Researcher: The target is gluconokinase from Hyphomonas, possibly a single domain of it, with this sequence: MPEPEHELCPVVVIMGVAGSGKTTLARALAAHLGWTFIEGDDFHSAANSAKMAAGQPLDNSDRRDWISALTKFIRTRREPCIVSCSALNAVVRGWIADGLGHAPAYILLDGPAALLQERLTARRGHFFDPALLGSQSATLEPPDEAHRIDISLPTQEQLRLAIAALAAVS

The starting minibinder is: SNWRKDMLEFHIERAREEGVKGAEANALIEFFKKNIKEMPKEDGIAQFEELFDVLDMSEEDRERVMKEVKEILQ

Modeller: All the structures and binding effects here are computed, and none has been measured.

Researcher: The first step is Asp6 to Glu, in the binder's first helix. Is predicted binding increased, decreased or unchanged?

Modeller: Essentially unchanged. Like Asp, Glu rests against the target's Phe73 and forms a salt bridge with its Arg77, so the extra length seems to add little. The binder's Arg4 also comes near the like-charged target Arg27. The starting design remains the incumbent.

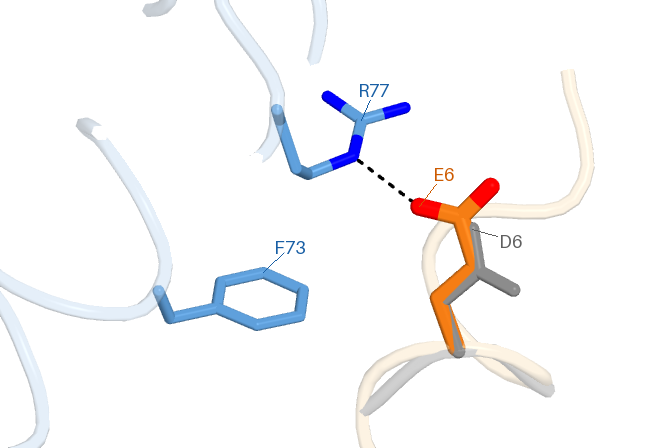
Asp6 to Glu beside target Phe73 and Arg77, with the old side chain gray, the new one orange and target residues blue. Throughout, dashed lines are the polar contacts of just the one model drawn; a bond that most other predictions lack is treated as absent in the text.

Researcher: Will Asn26 to Asp, in the second helix, let the binder engage the target more strongly?

Modeller: No, it is predicted to bind far less strongly. Asn26 has no steady contact with the target, yet with Asp the binder cannot be placed with confidence. The contacts do not explain this, and the mutation is dropped.

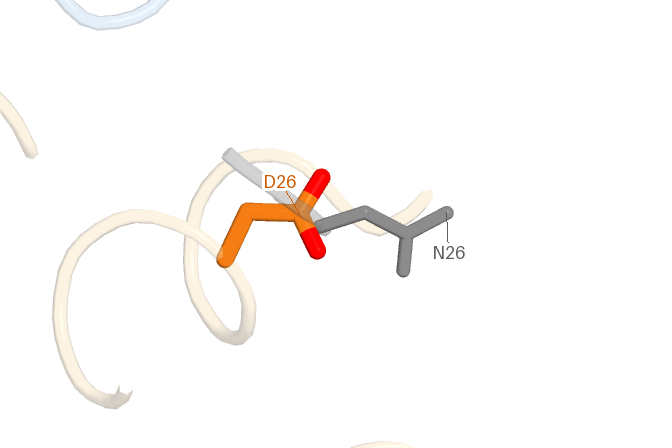
Asn26 to Asp, overlaid on the incumbent's pose, with no target residue near enough to draw.

Researcher: Would Glu24 to Gln, in the same helix, bind better or worse than the incumbent?

Modeller: Much worse, by prediction. Glu24 lies against Ala46 and Ala47 in a target helix, while the Gln variant has no reliable pose. The two side chains are similar in size, so the charge may matter, although Glu24 shows no salt bridge to the target. Glu stays.

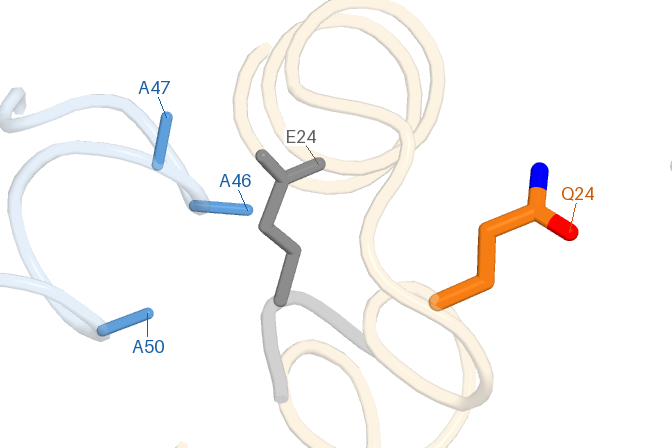
Glu24 to Gln, overlaid on the incumbent's pose, near target Ala46, Ala47 and Ala50.

Researcher: Is Ala23 to Asp in the second helix, together with Glu38 to Val in a loop, better, worse or the same for binding?

Modeller: Far worse in the prediction. The binder's Ala23 only grazes target Ala50, and its Glu38 has no lasting contact. With both changed, the binding position becomes uncertain. Neither mutation can be singled out, and neither is kept.

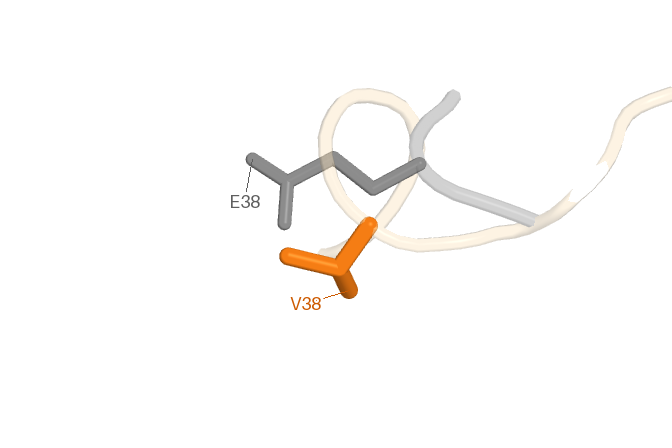
Glu38 to Val, overlaid on the incumbent's pose, with no target residue within drawing range.

Researcher: How would you classify the effect on binding of Asp6 to Leu combined with Leu28 to Met, in the second helix?

Modeller: As a large predicted decrease. Leu6 still meets target Phe73 but cannot form the salt bridge to Arg77. Met28 brushes target Ala46 just as Leu did. Elsewhere, the binder's Ala27 leaves target Ser49, and its Arg4 nears target Arg27. The lost bridge is a plausible cause, but the pairing leaves that open. The incumbent stands.

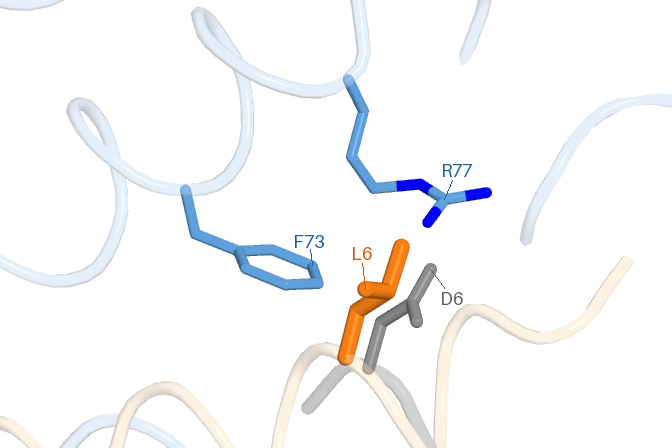
Asp6 to Leu beside target Phe73 and Arg77.

Researcher: Will Leu28 to Arg give the binder a stronger hold?

Modeller: Yes, a stronger one is predicted. Leu hardly reaches target Ala46, whereas Arg packs against it. The long side chain may span the gap better while offering a polar tip to the nearby surface. This variant becomes the incumbent.

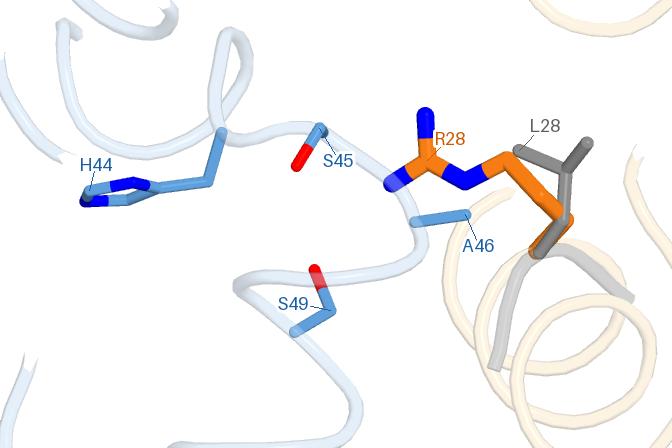
Leu28 to Arg near target His44, Ser45, Ala46 and Ser49.

Researcher: Would Arg14 to Lys in the first helix, with Glu24 to Phe, bind better or worse than that?

Modeller: Worse, as modelled. Arg14 hydrogen bonds to the backbone of target Phe43, lies against Ser45 and forms a salt bridge with Asp65. Lys gives these up and merely skims target Ala69. Phe24 adds target Ala50 to the Ala46 and Ala47 contacts, and the binder's Trp3 gains a hydrogen bond to the backbone of target Phe37. However, the binder's Val20 and Ala27 lose target Ala46 and Ser49, respectively. Either mutation could be responsible, and both are discarded.

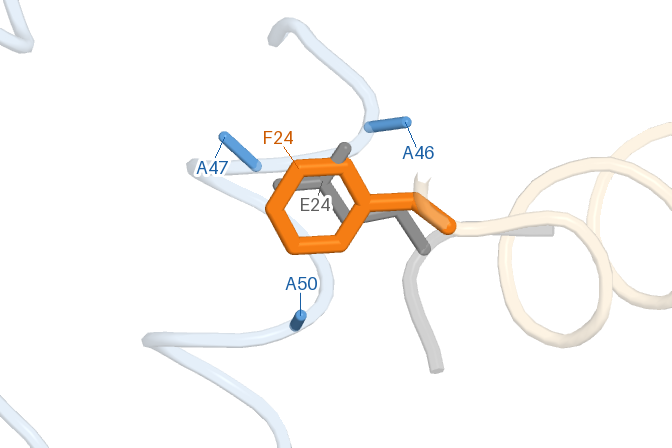
Glu24 to Phe beside target Ala46, Ala47 and Ala50.

Researcher: Is the Glu24 to Arg variant better, worse or the same?

Modeller: Its predicted binding is much worse. Arg covers the same target Ala46 and Ala47, but the binder's Ala27 comes away from target Ser49. Reversing the charge may disturb how the second helix sits. Arg24 is not carried forward.

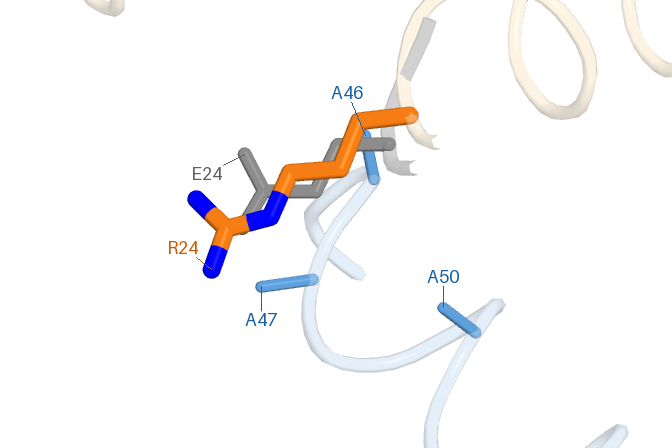
Glu24 to Arg beside target Ala46, Ala47 and Ala50.

Researcher: And does Glu24 to Trp increase binding, decrease it or leave it unchanged?

Modeller: Computed binding decreases sharply. The large ring reaches target Ala50 as well as Ala46 and Ala47, but the binder's Ala27 again loses target Ser49. Covering more of this alanine patch evidently does not make up for removing Glu. Bulk cannot be the whole explanation, since Gln also fares badly. Glu24 stays.

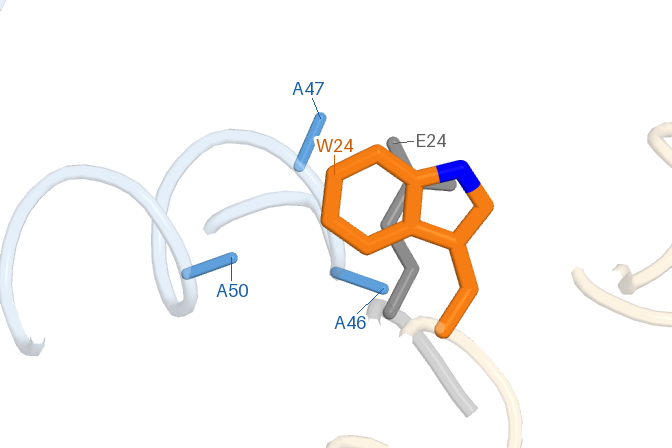
Glu24 to Trp beside target Ala46, Ala47 and Ala50.

Researcher: Will Phe31 to Leu, in the second helix, let the binder engage more strongly?

Modeller: Yes, it is expected to. Both side chains sit against target Asp42, but with Leu, new salt bridges appear from the binder's Lys34 to target Asp42 and from its Glu38 to target Arg27. The smaller side chain may let this end of the helix and the following loop settle closer. The incumbent now carries Arg28 and Leu31.

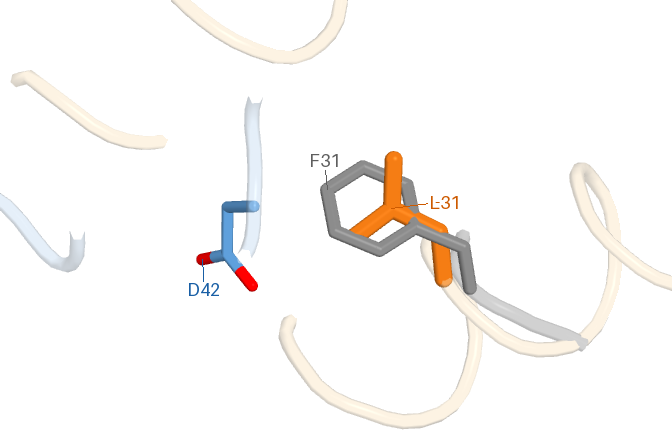
Phe31 to Leu beside target Asp42.

Researcher: Would Pro40 to Glu, in a binder loop, bind better or worse?

Modeller: Neither, as predicted binding is about the same. Pro and Glu both lack steady contact with the target, so the new charge probably has no partner there. The incumbent keeps Pro40.

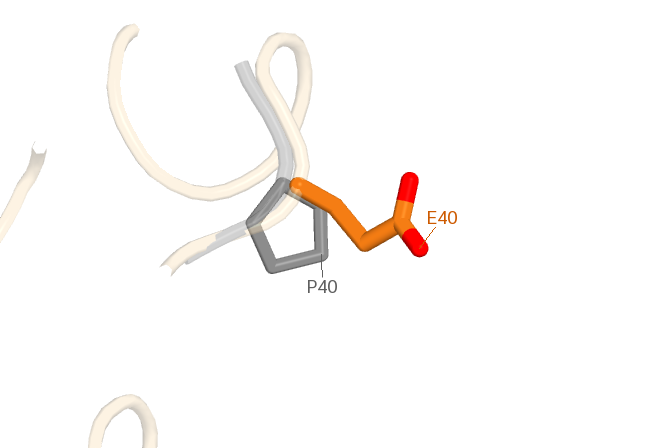
Pro40 to Glu, with no target residue close enough to show.

Researcher: Is Trp3 to Phe, near the start of the first helix, better, worse or the same?

Modeller: About the same in the prediction. Trp3 lies along the target strand from Thr36 to Glu39 and hydrogen bonds to the backbone of Phe37. Phe has no ring NH to offer and loses that bond, but it keeps target Thr36 and Ile38 and touches Phe73 and Arg77. The salt bridge from the binder's Glu38 to target Arg27 also goes. Aromatic packing may matter more here than the hydrogen bond. With no gain, Trp stays.

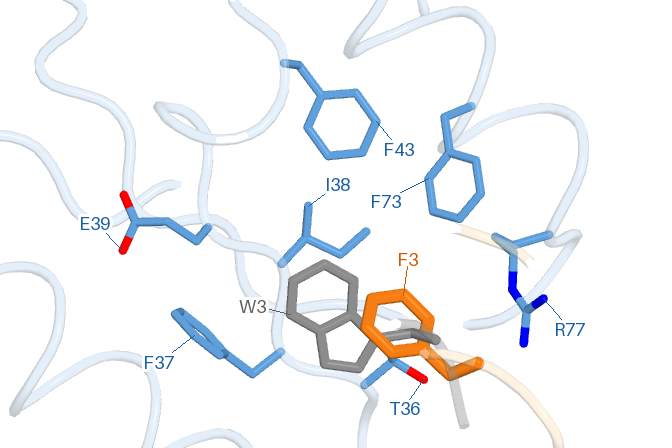
Trp3 to Phe among target Thr36, Phe37, Ile38, Glu39, Phe43, Phe73 and Arg77.

Researcher: How would you classify the effect of Arg28 to Ser?

Modeller: Predicted binding decreases. In this incumbent, Arg28 packs against target Ala46 and hydrogen bonds to Ser49 and to the backbone of His44, a target loop residue. Ser keeps only a faint touch on Ala46, probably because it is too short. It is not adopted.

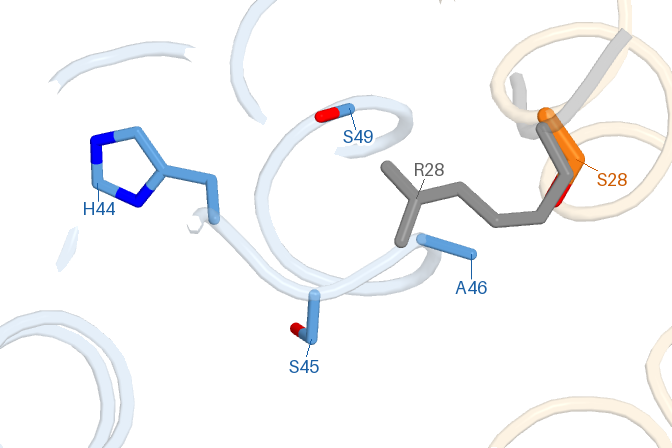
Arg28 to Ser near target His44, Ser45, Ala46 and Ser49.

Researcher: Will Asn26 to Asp together with Arg28 to Leu make the binder engage more strongly?

Modeller: Yes, the pair is predicted to bind more strongly and becomes the incumbent. The contacts do not show why. Asp26 has no steady target partner, and Leu28 packs against target Ala46 without Arg's hydrogen bonds. The binder's His11 also stops packing on target Phe43, and its Arg14 on Ser45. Neither mutation can take the credit alone. Notably, this sequence differs from the poorly scoring Asn26 to Asp variant of the second step only in having Leu31 for Phe, so that position seems to govern whether Asp26 is tolerated.

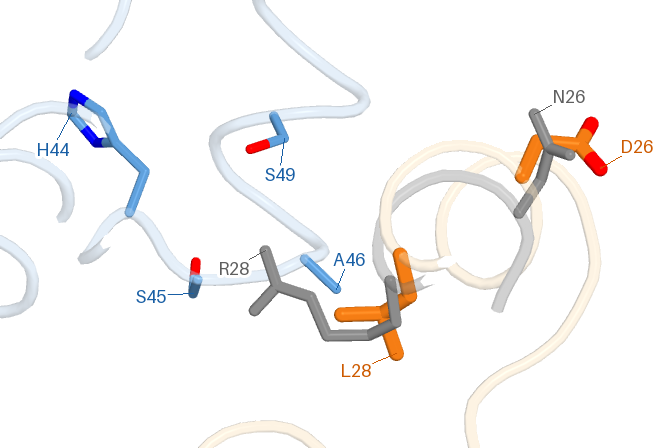
Arg28 to Leu and Asn26 to Asp, with target His44, Ser45, Ala46 and Ser49.

Researcher: Would Glu24 to Ser with Leu31 to Phe bind better or worse than the incumbent?

Modeller: Far worse, as computed. Ser24 keeps target Ala46 but loses Ala47, while Phe31 meets target Asp42 as Leu does. The binder's Phe10 gains target Phe43, Lys72 and Phe73, but its Trp3 loses packing on target Phe37 and Ile38, along with the backbone hydrogen bond. Earlier steps give reason to suspect both mutations, and neither is kept.

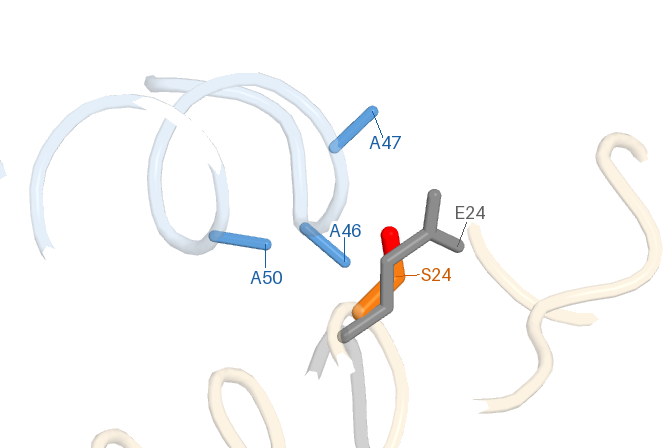
Glu24 to Ser beside target Ala46, Ala47 and Ala50.

Researcher: On this incumbent, is Asp6 to Glu better, worse or the same?

Modeller: About the same again, by prediction. Either acid touches target Phe73 and pairs with Arg77, which suggests that charge counts for more than length here. Asp6 stays.

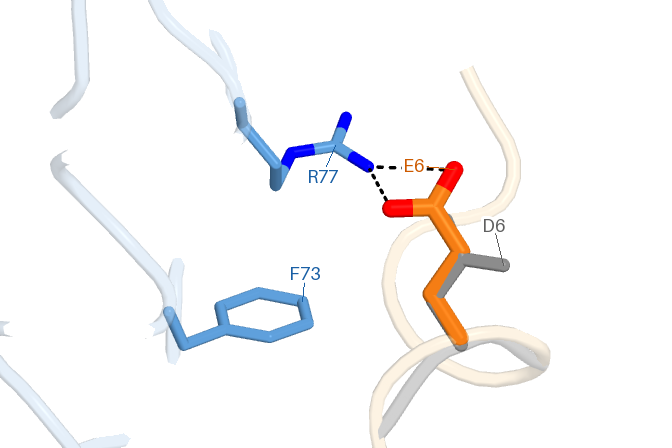
Asp6 to Glu next to target Phe73 and Arg77.

Researcher: Does His11 to Ser, in the first helix, increase binding, decrease it or leave it unchanged?

Modeller: It greatly decreases predicted binding. His11 hydrogen bonds to the backbone of target Asp42, and with Ser no dependable pose emerges. Ser is probably too short to reach that backbone, so the binder may lose an anchor. His11 stays.

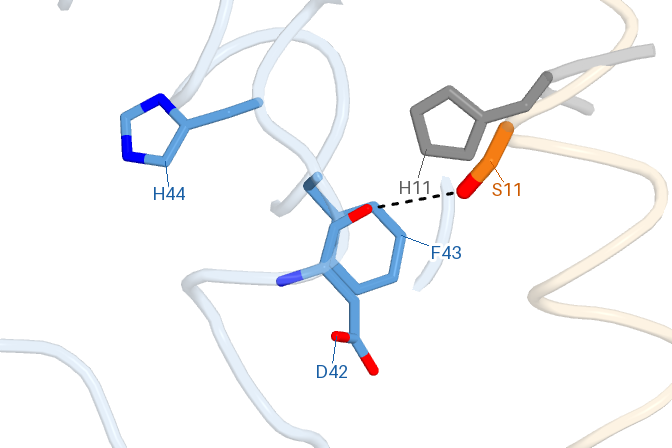
His11 to Ser near target Asp42, Phe43 and His44.

Researcher: Which design is best overall?

Modeller: The one with Asn26 to Asp and Phe31 to Leu, position 28 having returned to Leu. It is predicted to bind far better than the starting design, with a confidently modelled interface: SNWRKDMLEFHIERAREEGVKGAEADALIELFKKNIKEMPKEDGIAQFEELFDVLDMSEEDRERVMKEVKEILQ

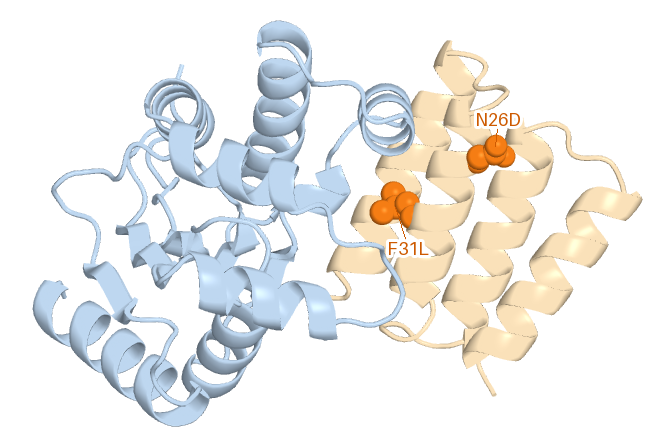
The final complex, with the target pale blue, the binder pale orange and side chains that differ from the start as orange spheres.

Researcher: So what does this target want from a binder?

Modeller: In the binder's first helix, the predictions favor an aromatic residue at position 3 against the target strand, an acid at 6 facing target Arg77, and His11 reaching the backbone of target Asp42. They also support keeping Arg14, which pairs with target Asp65, though it is only replaced alongside another mutation. Met7 and Phe10 add nonpolar packing, on target Phe43 and Phe73 and on Ala69 respectively, but are never varied.

In the second helix, they favor Glu24 against target Ala46 and Ala47, with the binder's Ala27 against target Ser49. Position 28 seems to need enough length to reach target Ala46, with Arg or Leu serving according to the surrounding sequence. Leu is preferred to Phe at 31, and comes with salt bridges from binder Lys34 to target Asp42 and from binder Glu38 to target Arg27.

The predictions argue against replacing Glu24, shortening His11 or Arg28 to Ser, and introducing Asp26 while Phe31 remains. Removing the acid at 6 also looks risky, though that evidence comes from a paired mutation.